User: The target is Type II-A CRISPR-associated protein Csn2 from Helcococcus ovis.

Target sequence: MYEEEKIINNFEFIENITTFNFEDKKIINKIIKDLFLLSKSEIFLDKYYQNNIMLKNFISDLIFEYEIPLEIDDEVDFTYILKSFGIKINNEYSSYIENLINYLKLYLEVFGVDIFIFINLTQFLSNEEFNLLFDFIMKNNILIINYDKIYMNNKIIKNQILFDNDLCRIL

Starting minibinder: SAADDAEFDARVIRYMIALASEVSRLKRRGEAVESPIVTFYGEGERRHGRDSDPRMQDYRREVTELAERLARR

In silico complex, binder last:
């Protein structure tokens, strides 16, 4: 297939909604790459080079004091420097619903994912929590596709599709 | 039985993934999607009924039609 646009699935299946891994290496590595690109943006480029020069000068001073002749490369991989600072997502003291929303927002902002598949989502949420989630998804043009294995009939949900054994029923 | 329930769950999950894929395709074409929560239920009144079994085989058409309803035209 020549000249084809690569097909990118903009959905994510979230199987475990009891915990959210904000320390996933895939996510952190993408953030580090984004920060590296930002450091070379027009706004930060002068600071980027100034900091590199200052770091190289310090290392050169250290090398000068060493008894064995040492040399360093002209360019440093700034992503290693970013990694060494232990960049973490700040998620302290967040409620369950705040963690869920932040996790979705993380996937949206970092990877562009705007369709999420859940199992038993509404069974874990109070009506208040569900309303907060609904407001978030409406503001961000997000689609949630959820399967409740057991119908509890204790949530007010605007768009419901009830399946029987035939998968033919739509509310 | 537990085996029948697992088989039904797998069919619903395949439907959900197909729906997500179709909506993703429509969104890449620039179509707006109303941002609903679409909830599927597996514990209907009677999951053992056989009154509409042949119609289950047309879910591909239903997925496409549902995705198009979710996508704003």
């Amino acid at each position: 297939m020549y000249e084809e646009e690569k097909i990118i699935n903009n959905f994510e299946f979230i199987e475990n909604i009891t915990t959210f891994n904000f320390e996933d290496k895939k996510i952190i590595n993408k953030i580090i790459k984004d920060l590296f690109l930002l450091s070379k943006s027009e706004i930060f480029l002068d600071k980027y080079y100034q900091n590199n020069i200052m770091l190289k000068n310090f290392i050169s001073d250290l090398i000068f004091e060493y008894e064995i002749p040492l040399e360093i490369d002209d360019e440093v991989d700034f992503t290693y420097i970013l990694k060494s600072f232990g960049i973490k997502i700040n998620n302290e003291y967040s409620s369950y619903i705040e963690n869920l929303i932040n996790y979705l927002k993380l996937y949206l902002e970092v990877f562009g994912v705007d369709i999420f598949i859940f199992i038993n989502l509404t069974q874990f949420l109070s009506n208040e929590e569900f309303n907060l989630l609904f407001d978030f998804i409406m503001k961000n043009n997000i689609l949630i596709i959820n399967y409740d294995k057991i119908y509890m009939n204790n949530k007010i949900i605007k768009n419901q599709i009830l399946f029987d054994n035939d998968l033919c029923r739509i509310l | 039985s537990a085996a029948d329930d697992a088989e039904f769950d797998a069919r619903v999950i395949r439907y959900m993934i197909a729906l997500a894929s179709e909506v993703s395709r429509l969104k890449r074409r620039g179509e707006a999607v109303e941002s609903p929560i679409v909830t599927f239920y597996g514990e209907g009144e009677r999951r053992h009924g056989r009154d509409s079994d042949p119609r289950m085989q047309d879910y591909r058409r239903e997925v496409t039609e549902l995705a198009e309803r979710l996508a704003r035209r």

Reply: Every binding verdict rests on a predicted interface, so structures and outcomes alike are computed, not measured.

User: Do the binder mutations I37P, V38D and G42E sacrifice predicted binding strength?

Reply: Yes, heavily. In the binder's strand, I37 packs against target F130, F134, I137 and I144, while V38 and nearby G42 make backbone hydrogen bonds to the target. The variant has no reliable pose. Proline and a buried charge plausibly disrupt this pairing.

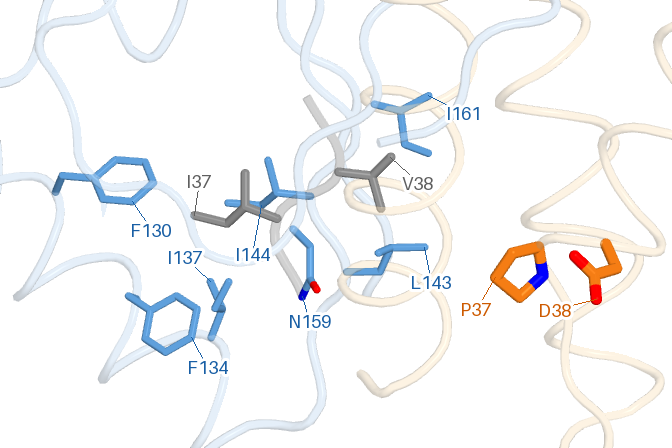
I37P and V38D laid onto the earlier pose near target F130, F134 and I144, with old side chains gray, new ones orange and target residues blue. Here and below, any dashes link polar atoms that lie close in one sampled model; the text follows the consensus of the predictions, so the two can differ.

User: True or false: D9G with E62Q would boost predicted affinity.

Reply: False; it goes down. D9, in the first helix, hydrogen-bonds to target Y147 and forms a salt bridge with K149. Glycine loses both, the likely cost, while Q62 only grazes the target.

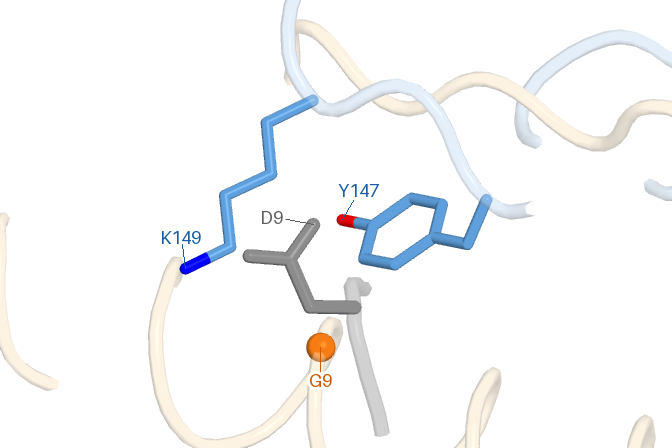
D9G beside target Y147 and K149.

User: I'm worried D51V with L66W might wreck binding. Should I be?

Reply: Yes, binding is predicted to worsen. Loop position 51 hardly reaches the target either way. In the second helix, W66 adds target N159 to leucine's contact with I161, but binder V38 loses I161, suggesting crowding.

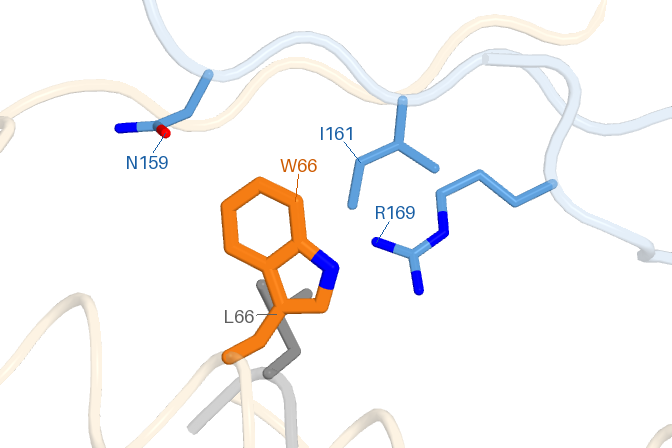
L66W near target N159, I161 and R169.

User: Would the binder bind better or worse after R11L and A20M?

Reply: Far worse, the model predicts. Binder R11 only skims target L167, but A20, in the first helix, sits against target F11 and I117. Methionine may not fit there, and no dependable pose emerges.

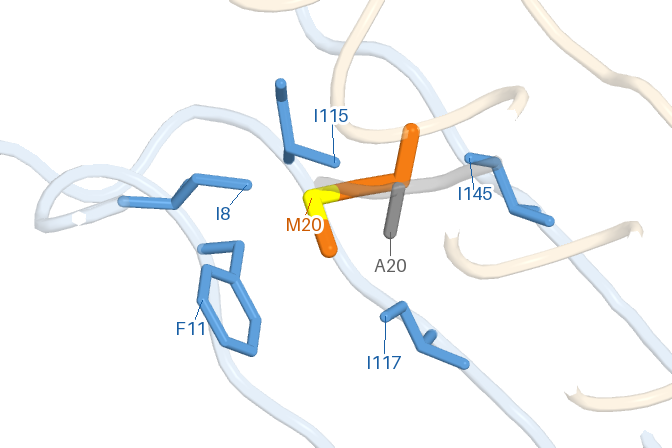
A20M among target F11, I115 and I117.

User: Is binding impaired by A20V with R55Y?

Reply: Yes, severely in the prediction. R55 has only glancing contacts, and the variant finds no convincing pose. Even valine may be too big for alanine's place, though neither position 20 mutation is tested alone.

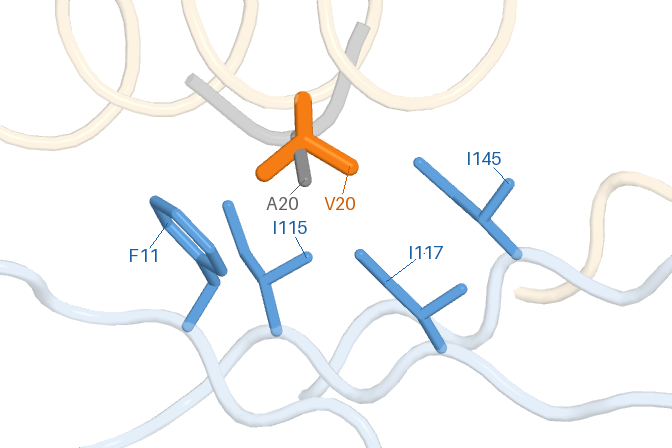
A20V among target F11, I115 and I117.

User: Is the P36L, E43S variant expected to keep, gain or lose binding?

Reply: Likely to gain. At the strand's start, L36 keeps proline's backbone bond to target I144 and adds hydrophobic packing on L143 and I161. Binder I37 and T39 gain backbone bonds too, perhaps outweighing S43's loss of contact with target K149 and I150. This becomes the baseline.

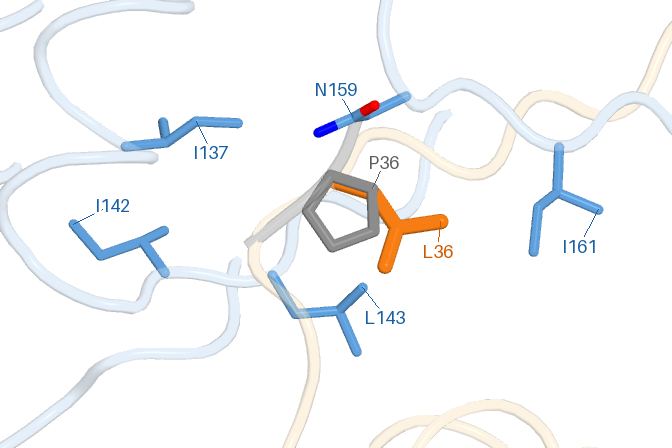
P36L near target L143, N159 and I161.

User: Do F8V and R69L sacrifice binding strength?

Reply: No, predicted strength is about level. V8 touches target N165 as phenylalanine does, so the ring seems dispensable, and neither residue at 69 makes lasting contact. The baseline stays.

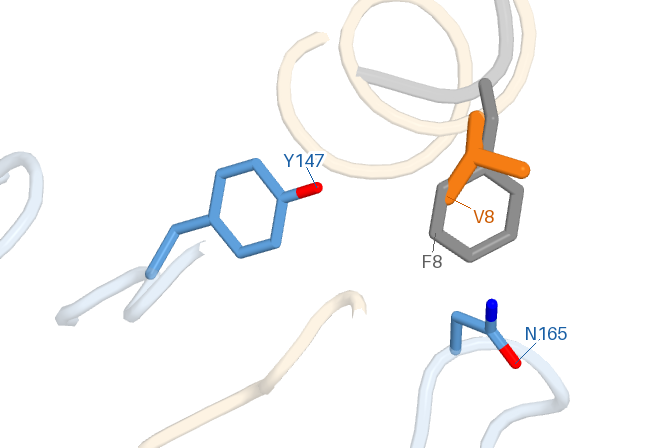
F8V near target Y147 and N165.

User: True or false: M16A, I37N and F40P would boost affinity.

Reply: False; predicted affinity plummets. Binder M16 covers target I117, I145 and Y147, I37 covers F130 and I144, and F40 covers I145, F163 and L167. No trustworthy pose remains, probably because so much hydrophobic surface goes and proline cannot donate a backbone hydrogen bond.

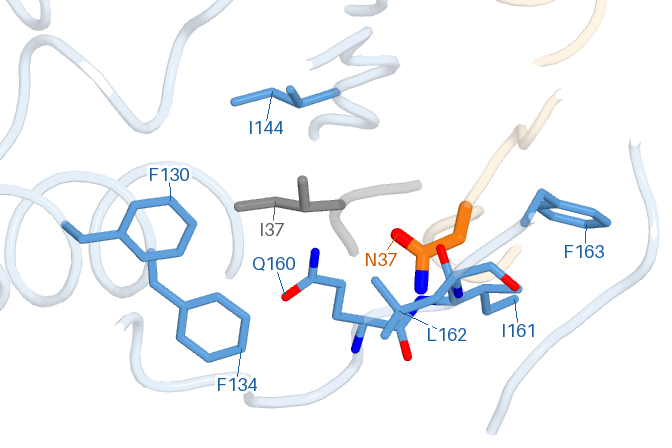
I37N laid onto the earlier pose near target F130, F134 and I144.

User: Should I worry about S21P, F40H and R46E?

Reply: Yes, predicted binding is much worse. The pose shifts, and although P21 and E46 pick up contacts, H40 loses phenylalanine's packing on target I145 and backbone bond to N146. Proline may also distort the first helix.

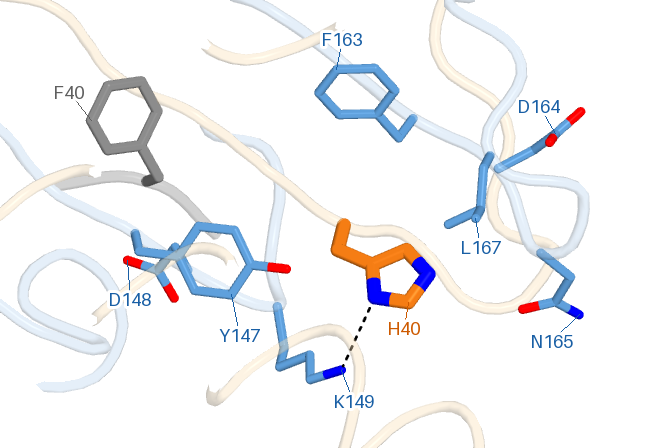
F40H near target Y147, F163 and L167, with the old binder laid onto the new pose.

User: Better or worse after D9W, I37H and F40Y?

Reply: Much worse, by prediction. The binder repositions, and W9 loses aspartate's bonds to target Y147 and K149. H37 leaves target F130 and I144, while Y40 leaves I145 and F163. Both find new hydrogen bonds, which apparently cannot replace the hydrophobic packing.

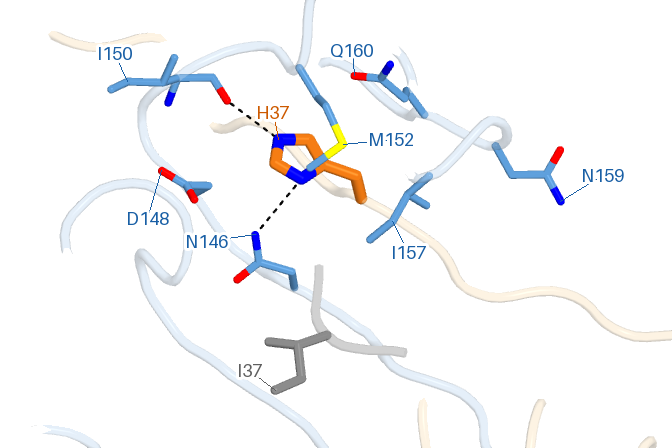
I37H near target N146, D148 and I157, with the old binder laid onto the new pose.

User: Is binding impaired by I37P with T39A?

Reply: Yes, in the model. P37 loses isoleucine's backbone bonds to target N159 and I161. A39 bonds to those instead of I161 and F163, suggesting the strand pairing slips, and lacks threonine's hydrogen bond to Q160.

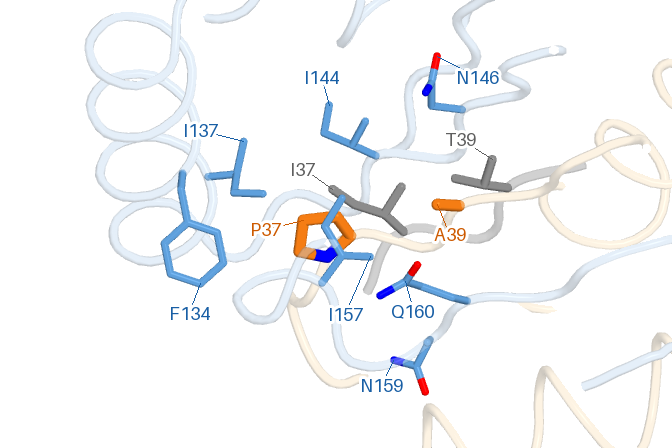
I37P and T39A near target F134, I137 and N159.

User: Should D9T, T39V and S43Y keep, gain or lose binding?

Reply: They are likely to lose some. T9 still touches target Y147 but loses its hydrogen bond and the K149 salt bridge. V39 keeps the backbone pairing but has no hydroxyl for target Q160, and Y43 makes only faint contact. The missing polar bonds probably matter.

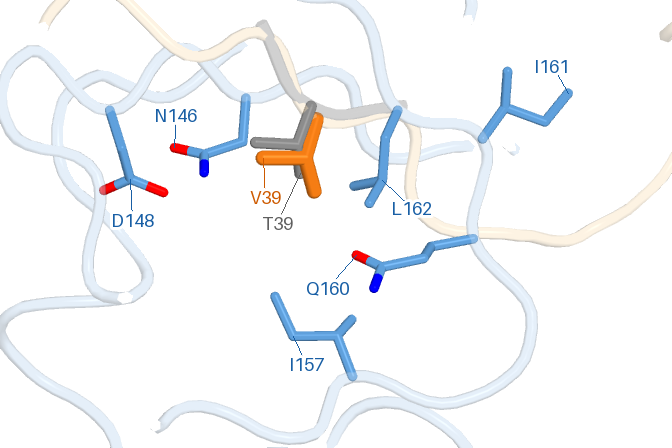
T39V near target Q160, I161 and L162.

User: Do F8R, G42A and R69E sacrifice binding strength?

Reply: No, predicted strength improves. R8 adds a hydrogen bond to target Y147. A42 keeps glycine's backbone bond to D148 while packing on Y147 and K149. E69 turns an idle position into a salt bridge with target R169. Any of these could help, and all enter the baseline.

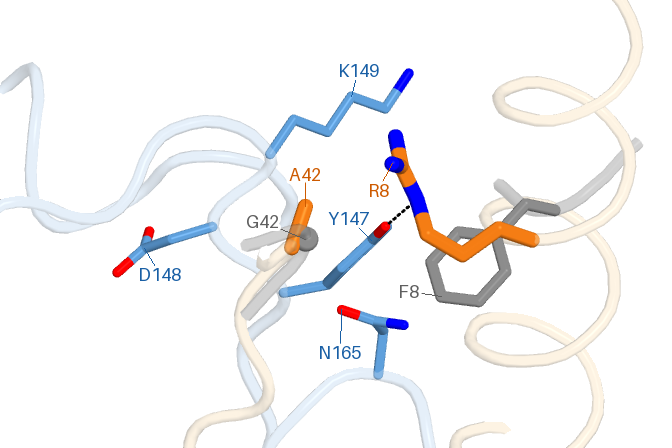
G42A and F8R near target Y147, K149 and N165.

User: True or false: D9W with I13D would boost affinity.

Reply: False; computed affinity drops sharply. No credible pose forms. The mutations remove D9's polar bonds and put a charge where binder I13 meets target F13 and I119, a hydrophobic patch unlikely to tolerate it.

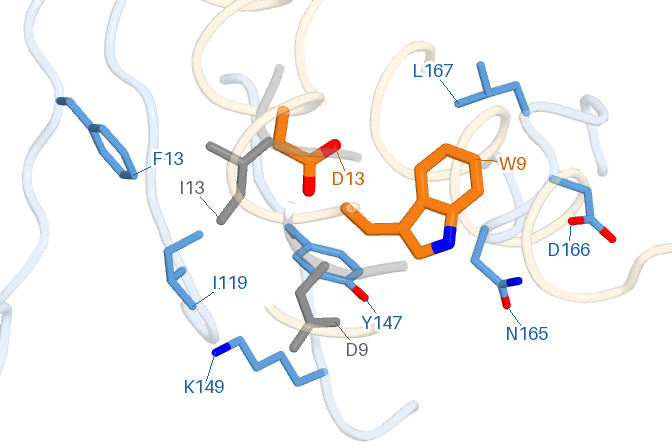
D9W and I13D laid onto the earlier pose near target F13, I119, Y147 and K149.

User: Should I worry that R11F and Y15F might wreck binding?

Reply: No, they are predicted to enhance it. Binder F11 packs on target L167, where arginine has no stable contact, and F15 keeps tyrosine's contact there. Two nonpolar rings plausibly suit that leucine. Binder R47 also gains a salt bridge with target D166. Both mutations join the baseline.

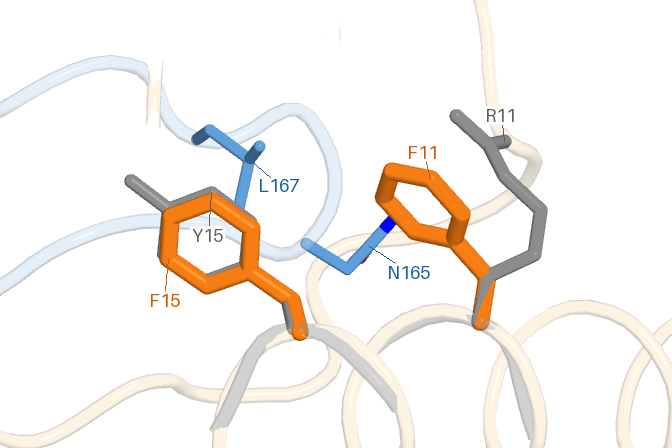
R11F and Y15F near target N165 and L167.

User: Better or worse after I13F and F15H?

Reply: Worse, according to the prediction. Binder F13 still meets target F13 and I119, and H15 still meets L167, though binder I17 loses target F13. These contacts explain little; extra bulk or histidine's polarity may be responsible. The baseline stays.

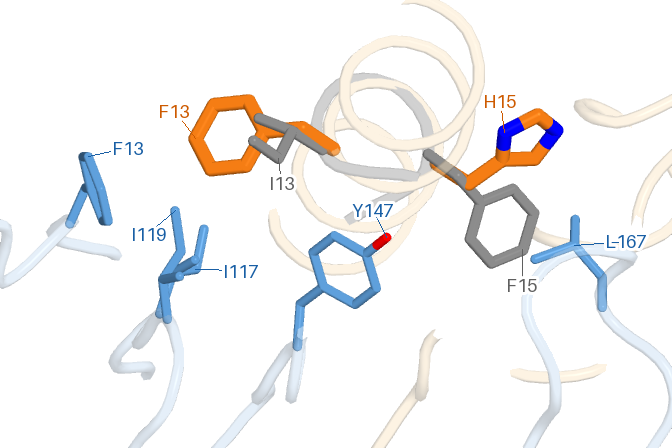
I13F and F15H near target F13, I119 and L167.

User: Which design is best overall, and what does this target want?

Reply: The best carries F8R, R11F, Y15F, P36L, G42A, E43S and R69E, and is predicted to bind far better than the start.

Its sequence: SAADDAERDAFVIRFMIALASEVSRLKRRGEAVESLIVTFYASGERRHGRDSDPRMQDYRREVTELAEELARR

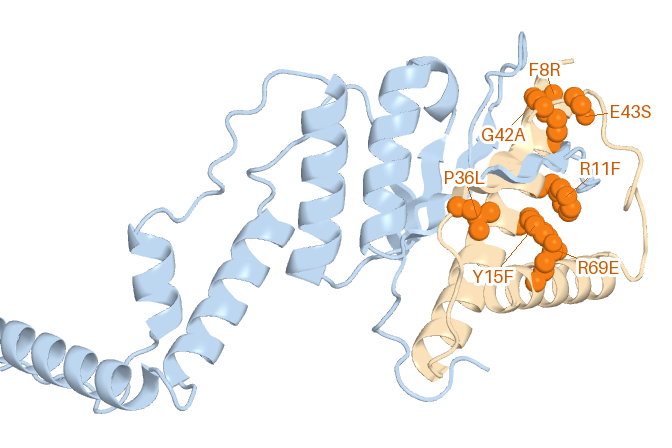
The final complex, with the target pale blue, the binder pale orange and side chains differing from the start as orange spheres.

The mutations come in groups, so individual roles are inferred. The predictions favor a binder strand paired with the target's backbone on both sides, with hydrophobic L36, I37, V38 and F40, a hydroxyl at 39 for target Q160, and a small residue at 42.

On the first helix, they favor hydrophobic I13 and M16, a small A20, and phenylalanines at 11 and 15 against target L167. Polar partners complete the interface: binder R8 and D9 for target Y147, D9 for K149, and E69 for R169.

They disfavor proline at 37 or 40, polar or charged replacements on the hydrophobic face, extra bulk at 20 or 66, and loss of the aspartate at 9.